Student: Let me lay out the two sequences first. The target is a DUF1127 domain-containing protein from unclassified Cognatishimia: MAYAAHYSANTAATAPRAASMLTKLIEKFGQYRLYKQTVAELSMLSNRDLADLGISRSGIKGLALETVYGK
The binder is a nanobody, numbered straight along its chain, and it starts as: EVQLVESGGGLVQAGGSLRLSCAASGSISSSLVAGWYRQAPGKQRVVVASILLSGLILYSNSVKGRFTISRDNAKNTVYLQMNSLKPEDTAVYYCWLARSPTVEYWGQGTQVTVSS

Co-folded model of the target and the binder:
Amino acid sequence: MAYAAHYSANTAATAPRAASMLTKLIEKFGQYRLYKQTVAELSMLSNRDLADLGISRSGIKGLALETVYGK
Amino acid sequence: EVQLVESGGGLVQAGGSLRLSCAASGSISSSLVAGWYRQAPGKQRVVVASILLSGLILYSNSVKGRFTISRDNAKNTVYLQMNSLKPEDTAVYYCWLARSPTVEYWGQGTQVTVSS
Repeated sequence: MAYAAHYSANTAATAPRAASMLTKLIEKFGQYRLYKQTVAELSMLSNRDLADLGISRSGIKGLALETVYGK
Repeated sequence: EVQLVESGGGLVQAGGSLRLSCAASGSISSSLVAGWYRQAPGKQRVVVASILLSGLILYSNSVKGRFTISRDNAKNTVYLQMNSLKPEDTAVYYCWLARSPTVEYWGQGTQVTVSS
């Protein structure tokens, strides 16, 4: 632990399992917030505007999921 | 109250390029959606491109691949780079910002004319 722990004091290479779980939870919450915001923003567009942009109103959530979570 | 001023329009030959700018007099950080619309003579105003505060960018099929929307929040400005212009792109181009479904702002419009 001496030199690996010394250097890893400022790295995430050996992060504790509990700290890694917390980081993943924070990332998931951030993605959910962005998804909800993206849905709200797309919902402000009129049905005609959505159609002209190649999106249906029923497709808003699907597009937001793809945008935020990928794939 | 937000005021929007478009600039950069003009006359250009087909295949040419123009950059439109939309300067906002107030903060745009509270705007959820920004976009560009255009209205050709005798036609309805239609969306060209939109950029969400979340960063999602959307284009109409007629301009996809030729136009690029961007935003500089530090300068409270929205841009539309228009490349490979065609005569059918001739229209008055309007900047648009929306803070909510019922609170939106429009610019005065800038004429873009593309000659063959």

Student: Where do they meet?

Tutor: Mostly on the target's helices. Its Leu42, Met44, Leu53 and Leu63 offer greasy surface, while Gln37, Thr38, Glu41, Arg48 and Asp49 add polar and charged groups. On the binder, CDR2 does much of the work: Leu52 lies on the target's Glu41 and Leu42, Leu56 on Leu42, Leu63 and Thr67, and Leu58 on Leu53 and Ile55. From CDR1, Val33 touches Glu41 and Met44. CDR3 adds Trp96 against Leu45 and Pro101 against Met44. In the framework, Tyr37 and Gln44 hydrogen-bond to Asp49 and Arg48, and Val47 packs against Asp49 and Leu53. All of this, like every binding effect we discuss, is a computed estimate that only experiments could confirm.

Student: Start with CDR2. What does aspartate in place of the binder's Leu53 do?

Tutor: This swap is predicted to be helpful, and the design becomes the parent sequence. Leu53 offered the target only a backbone hydrogen bond to Glu41. Asp53 hydrogen-bonds to the target's Gln37, a polar partner that leucine's side chain couldn't use. That probably outweighs the drawback of sitting near Glu41, which is also negative.

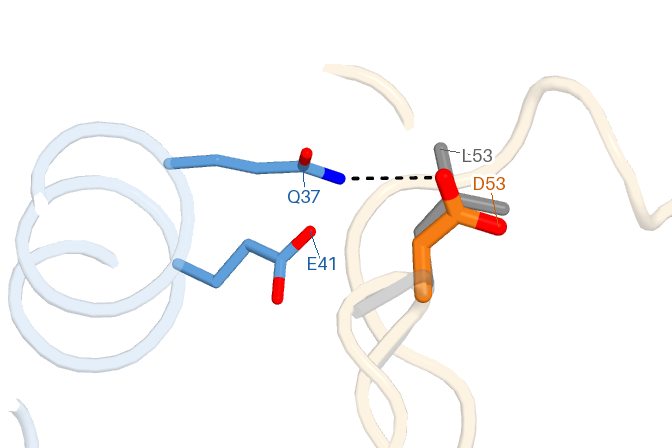
Aspartate in place of the binder's Leu53, with the old side chain gray, the new one orange, and the target's Gln37 and Glu41 blue. Dashes in these pictures mark polar contacts in a single prediction; a bond that most other predictions lack is treated as absent in the text.

Student: Next, a pair of swaps: methionine in place of Leu52 and lysine in place of Tyr59.

Tutor: Together they are predicted to be harmless, about level with the parent sequence, which stays as it is. Met52 still covers the target's Glu41 and Leu42, as Leu52 did. Both side chains are greasy and similar in size, which fits the result. Residue 59 makes only slight contact with the target's Leu53 either way.

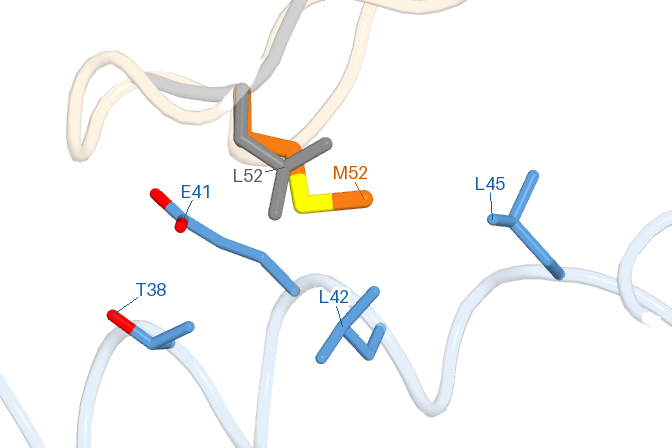
Methionine in place of the binder's Leu52, near the target's Thr38, Glu41, Leu42 and Leu45.

Student: Could a bigger side chain reach further? Say, tryptophan in place of Leu58.

Tutor: The calculation strongly disfavors it, so the parent sequence stands. Leu58 rests on the target's Leu53, but with Trp58 the model no longer settles on a reliable placement. Tryptophan is much bulkier, and perhaps there is no room for it.

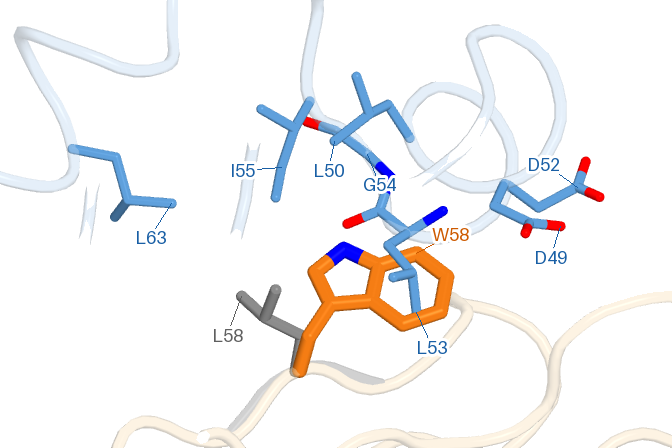
Tryptophan in place of the binder's Leu58, laid onto the earlier design's pose, around the target's Asp49, Leu50, Asp52, Leu53, Gly54, Ile55 and Leu63.

Student: And tryptophan in place of Leu52?

Tutor: Predicted to be very harmful; the parent sequence is kept. Leu52 sits against the target's Glu41 and Leu42, and the model loses confidence in the binding arrangement once Trp52 takes over. Size is again the likely problem, since methionine, closer to leucine in bulk, was tolerated here alongside the lysine swap.

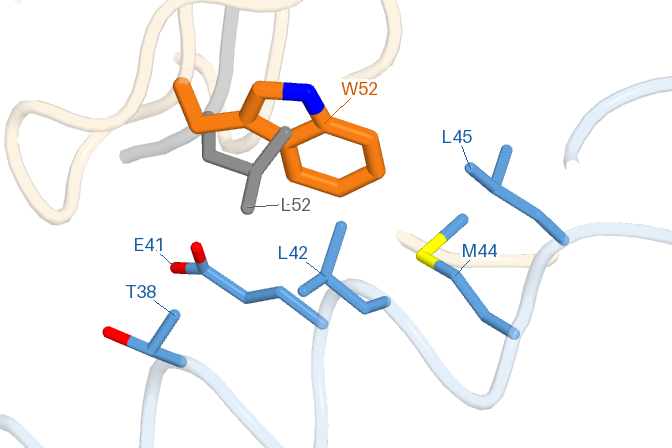
Tryptophan in place of the binder's Leu52, near the target's Thr38, Glu41, Leu42, Met44 and Leu45.

Student: What about CDR3, with phenylalanine in place of Ser100?

Tutor: That swap is disfavored by the calculation, and the parent sequence remains. Ser100 only grazes the target's Met44, whereas Phe100 lies against both Ala40 and Met44. Yet the binder's Ser54 loses its contacts with Gln37 and Thr38 and its backbone hydrogen bond to Glu41, gaining only a touch on Leu34. The large ring may cost more at Ser54 than it earns.

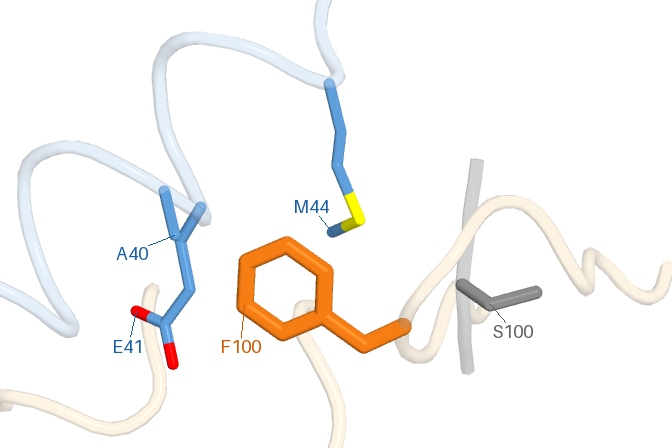
Phenylalanine in place of the binder's Ser100, near the target's Ala40, Glu41 and Met44.

Student: Back to Leu58. If tryptophan is too much, how about glycine?

Tutor: Predicted to be very harmful as well, so nothing carries forward. Glycine has no side chain to cover the target's Leu53, and the model gives no dependable pose. Losing that greasy contact is a plausible reason.

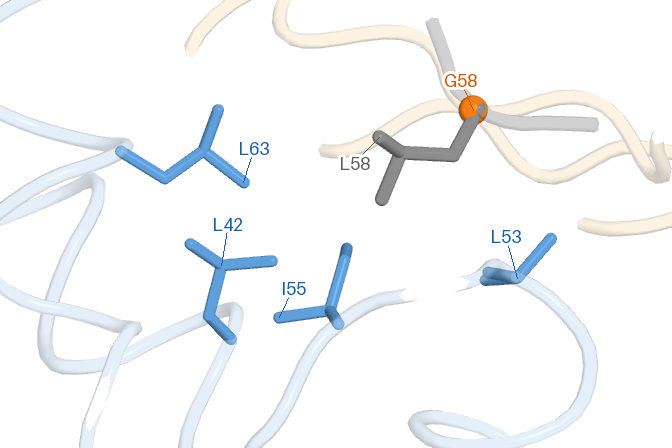
Glycine in place of the binder's Leu58, near the target's Leu42, Leu53, Ile55 and Leu63.

Student: Then asparagine in place of Leu52?

Tutor: The calculation disfavors it by a wide margin, and the parent sequence holds. Leu52 had covered the target's Glu41 and Leu42; with Asn52, no trustworthy arrangement emerges. Asparagine is shorter and polar, so it is probably a poor match for Leu42.

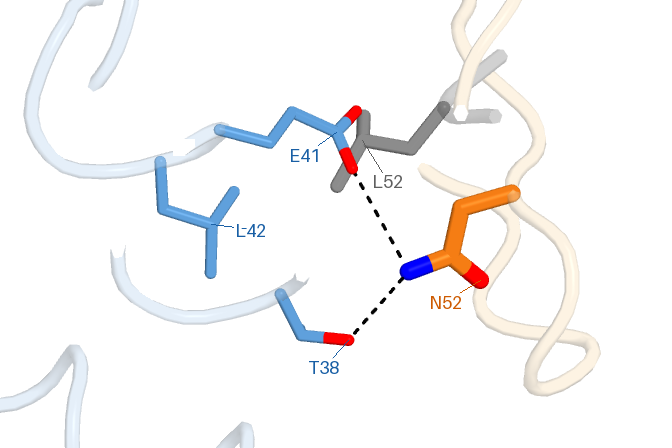
Asparagine in place of the binder's Leu52, near the target's Thr38, Glu41 and Leu42.

Student: Glutamine is longer. Suppose it replaces Leu52 while aspartate replaces Ser100.

Tutor: This pair is predicted to be harmful, and the parent sequence stays. Gln52 still reaches the target's Glu41 and Leu42, and Asp100 grazes Met44 just as Ser100 did. Elsewhere, Ser54 gives up Gln37 and Thr38 for Leu34, while the binder's Ala98 gains Met44. A polar group beside Leu42 may hurt, but the two swaps can't be separated.

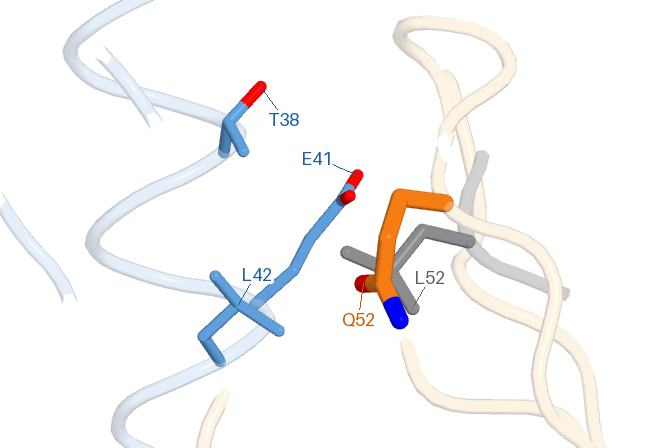
Glutamine in place of the binder's Leu52, near the target's Thr38, Glu41 and Leu42.

Student: Here is another pair: isoleucine in place of Val33 and alanine in place of Ser54.

Tutor: Favored by the calculation, and this design is the new parent sequence. Ile33 keeps Val33's contacts with the target's Glu41 and Met44. Ala54 still touches Gln37 and Thr38 and keeps the backbone hydrogen bond to Glu41, though the serine side chain's hydrogen bonds are gone. Isoleucine's extra greasy bulk could help near Met44, but the contacts don't show which swap earns the gain.

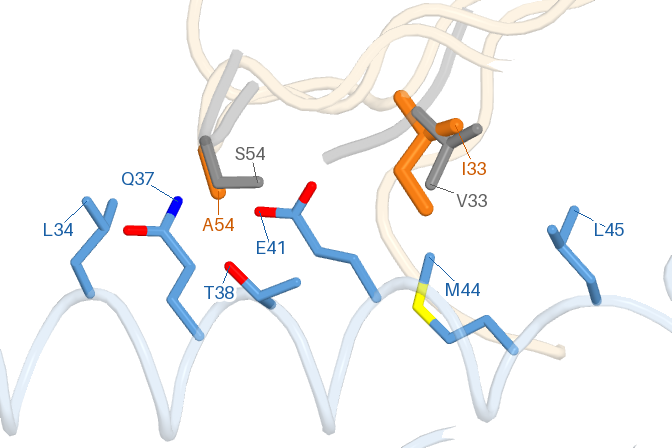
Isoleucine in place of the binder's Val33 and alanine in place of Ser54, near the target's Leu34, Gln37, Thr38, Glu41, Met44 and Leu45.

Student: Now CDR1 again, with lysine in place of Leu32.

Tutor: It is predicted to be helpful, so the parent sequence changes once more. Leu32 had no steady contact with the target. Lys32 lies along Glu41 and Met44, and the neighboring Ile33 also picks up Leu45. Lysine's positive charge beside the negative Glu41 is the likely benefit.

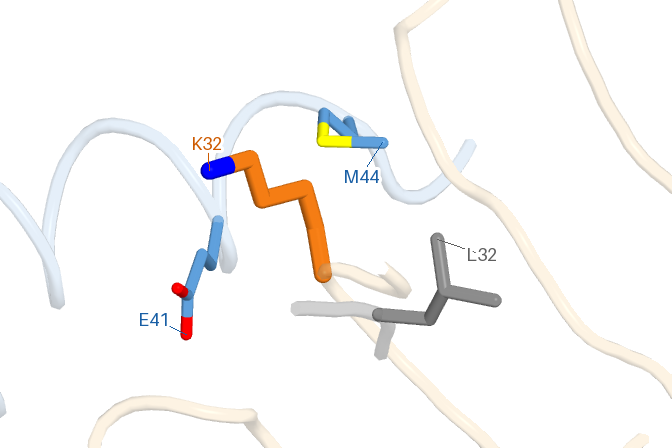
Lysine in place of the binder's Leu32, near the target's Glu41 and Met44.

Student: Does tryptophan in place of Ser50 add useful surface?

Tutor: It adds surface, but the swap is disfavored by the calculation and the parent sequence is retained. Ser50 hardly meets the target's Leu53, while Trp50 covers Leu45, Asp49, Leu50 and Leu53. In exchange, Lys32 loses Glu41 and Leu58 loses Leu53. The bulky ring probably disturbs contacts that were already working.

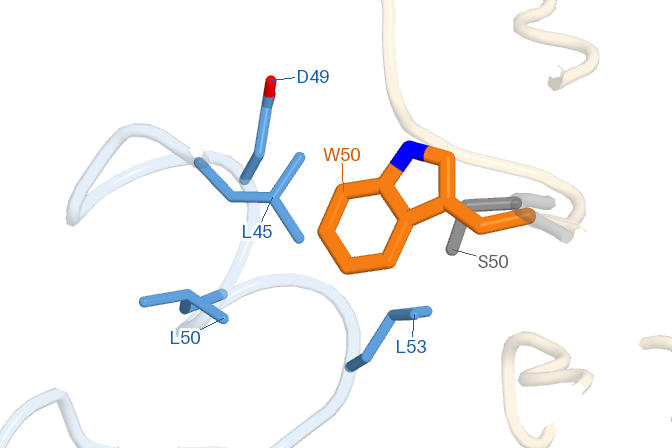
Tryptophan in place of the binder's Ser50, near the target's Leu45, Asp49, Leu50 and Leu53.

Student: Try position 53 again, with tryptophan in place of Asp53.

Tutor: Predicted to be very harmful, so the parent sequence is unchanged. Trp53 keeps the backbone hydrogen bond to the target's Glu41 and lies against Gln37, but the side chain's hydrogen bond to Gln37 disappears. Touching Gln37 seems a poor substitute for bonding to it.

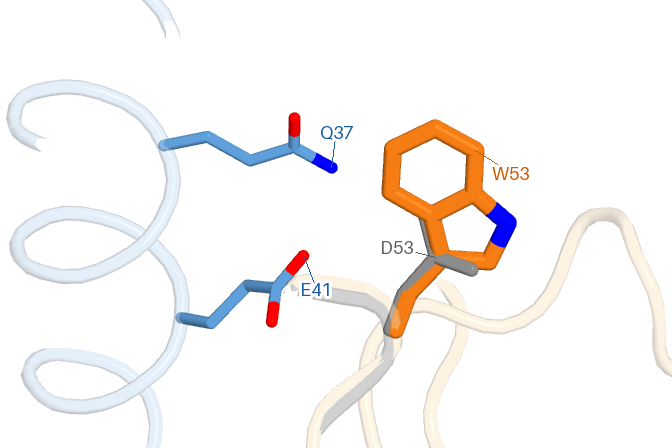
Tryptophan in place of the binder's Asp53, near the target's Gln37 and Glu41.

Student: What if the side chain is simply trimmed, with alanine in place of Asp53?

Tutor: That is harmful too, the calculation says, though less severely than tryptophan; the parent sequence stays. Ala53 retains the backbone hydrogen bond to Glu41 and loses the one to Gln37. It also removes the like charge near Glu41, yet still ranks lower, which suggests that aspartate's bond to Gln37 matters more.

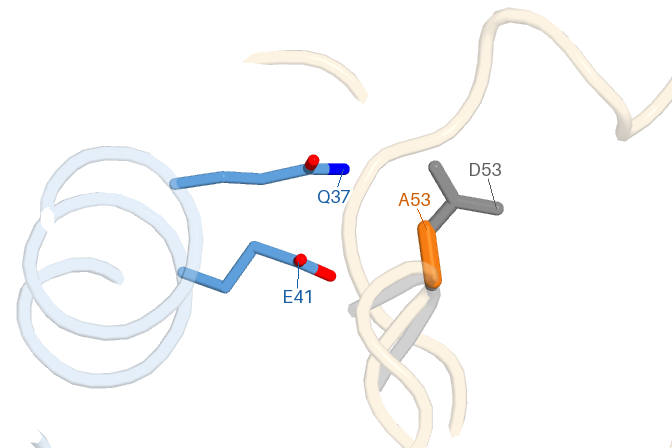
Alanine in place of the binder's Asp53, near the target's Gln37 and Glu41.

Student: Next come tyrosine in place of Ile33 and glutamine in place of Ala54, together.

Tutor: The calculation strongly disfavors the pair, and neither swap is kept. Ile33 had covered the target's Glu41, Met44 and Leu45, and Ala54 sat close to Gln37 and Thr38. With both replaced, the model finds no reliable pose. Both newcomers are larger and more polar, so crowding is possible, but the blame can't be divided.

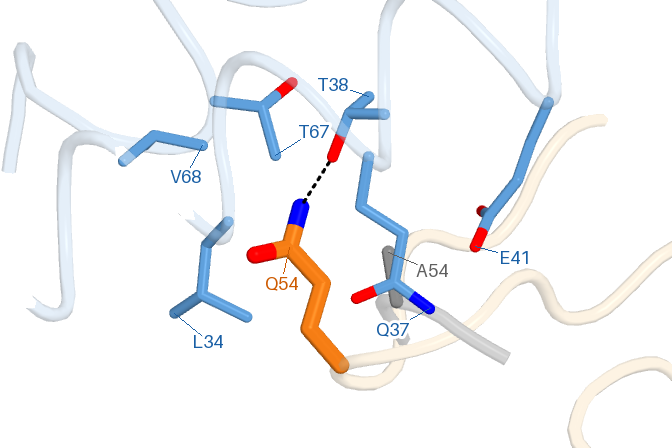
Glutamine in place of the binder's Ala54, near the target's Leu34, Gln37, Thr38, Glu41, Thr67 and Val68.

Student: And methionine in place of Leu58, with glutamine in place of Tyr59?

Tutor: Predicted to be harmful; the parent sequence stands. Met58 keeps the target's Leu53 and Ile55 and even adds Leu42, while residue 59 still only brushes Leu53. The contacts don't explain the loss, nor do they show which swap causes it.

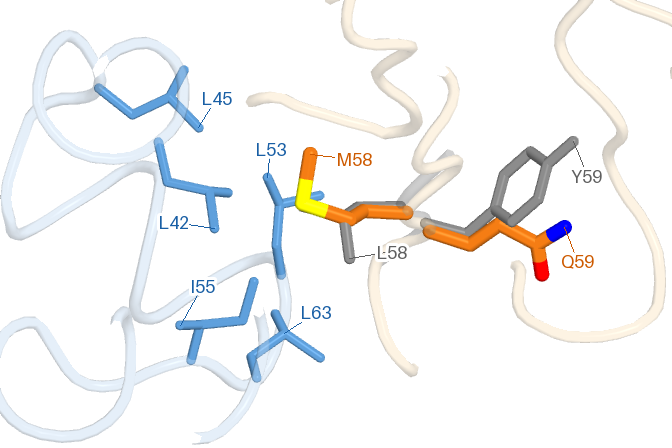
Methionine in place of the binder's Leu58 and glutamine in place of Tyr59, near the target's Leu42, Leu45, Leu53, Ile55 and Leu63.

Student: Would valine in place of Leu52 be gentle enough?

Tutor: No, this one is disfavored by the calculation, and leucine stays. Val52 still touches the target's Glu41 and Leu42, and Leu58 gains Leu63. Valine is greasy but shorter, so it may fill the space less well.

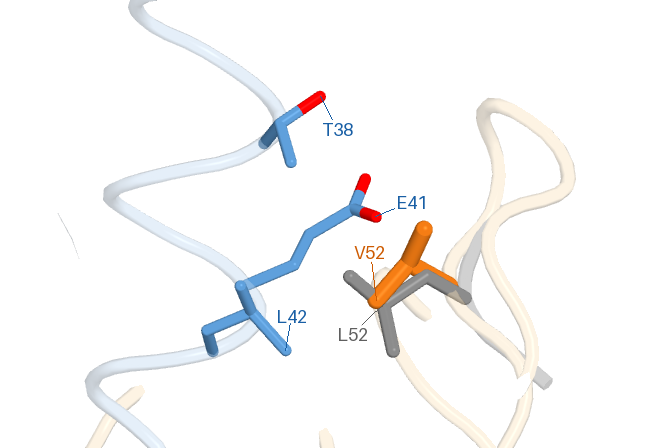
Valine in place of the binder's Leu52, near the target's Thr38, Glu41 and Leu42.

Student: Tyr59 hardly touches the target. Does glycine in its place matter?

Tutor: It does: the swap is predicted to be harmful, and the parent sequence is kept. Both residues make only slight contact with the target's Leu53, so the contacts leave the drop unexplained. Glycine's flexibility might loosen CDR2, but that is a guess.

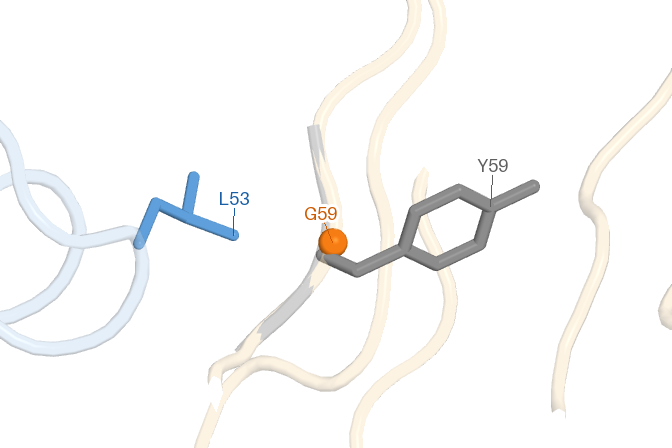
Glycine in place of the binder's Tyr59, near the target's Leu53.

Student: Consider two charged swaps: glutamate in place of Ile33 and lysine in place of Leu56.

Tutor: Together they are predicted to be very harmful, so the parent sequence holds. Ile33 lay on the target's Glu41, Met44 and Leu45, and Leu56 on Leu42, Leu63 and Thr67. The model can't place the changed binder with confidence. Putting charge into greasy contacts, with Glu33 facing a like-charged Glu41, is a likely cause, though each swap's share is unknown.

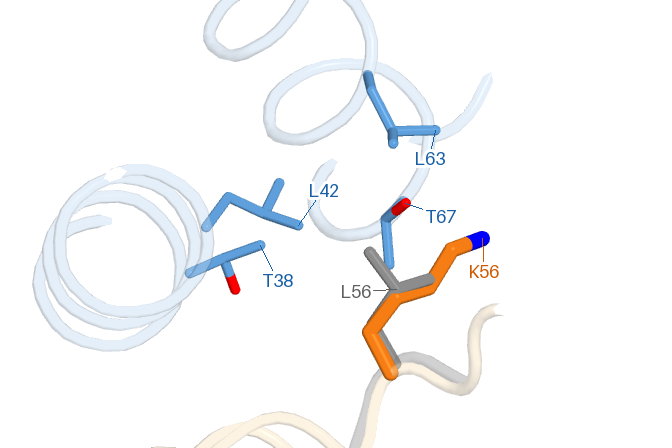
Lysine in place of the binder's Leu56, laid onto the earlier design's pose, near the target's Thr38, Leu42, Leu63 and Thr67.

Student: So which design comes out on top?

Tutor: The one carrying Lys32, Ile33, Asp53 and Ala54. It is predicted to be far better than the starting binder, with a confidently modelled interface. Its sequence is: EVQLVESGGGLVQAGGSLRLSCAASGSISSSKIAGWYRQAPGKQRVVVASILDAGLILYSNSVKGRFTISRDNAKNTVYLQMNSLKPEDTAVYYCWLARSPTVEYWGQGTQVTVSS

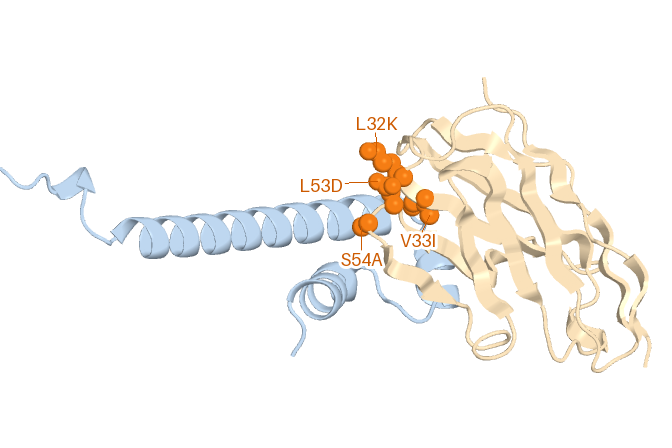
The whole final complex, with the target pale blue, the binder pale orange, and the side chains that differ from the start shown as orange spheres.

Student: What does this target want from a binder, then?

Tutor: The predictions favor a greasy CDR2 with polar groups at chosen spots. Position 52 wants leucine; methionine looks tolerable, while tryptophan, asparagine and valine all lose ground. Position 58 also wants leucine, as tryptophan and glycine fail badly and methionine ranks lower when paired with another swap. Leu56 suits the patch of Leu42, Leu63 and Thr67, though its only test came as part of a pair.

Position 53 wants aspartate for the target's Gln37, ahead of leucine, alanine and tryptophan. At 32, lysine suits Glu41. Isoleucine at 33 and small alanine at 54 work well together, but their separate merits are unproven. Keep Tyr59 unless there is good reason to change it, since glycine there is harmful even though the contact is slight.

Avoid large aromatic rings at 50, 52, 53, 58 and 100. At 50 and 100 they gain contacts and still rank lower, so more touching surface doesn't by itself mean better predicted binding.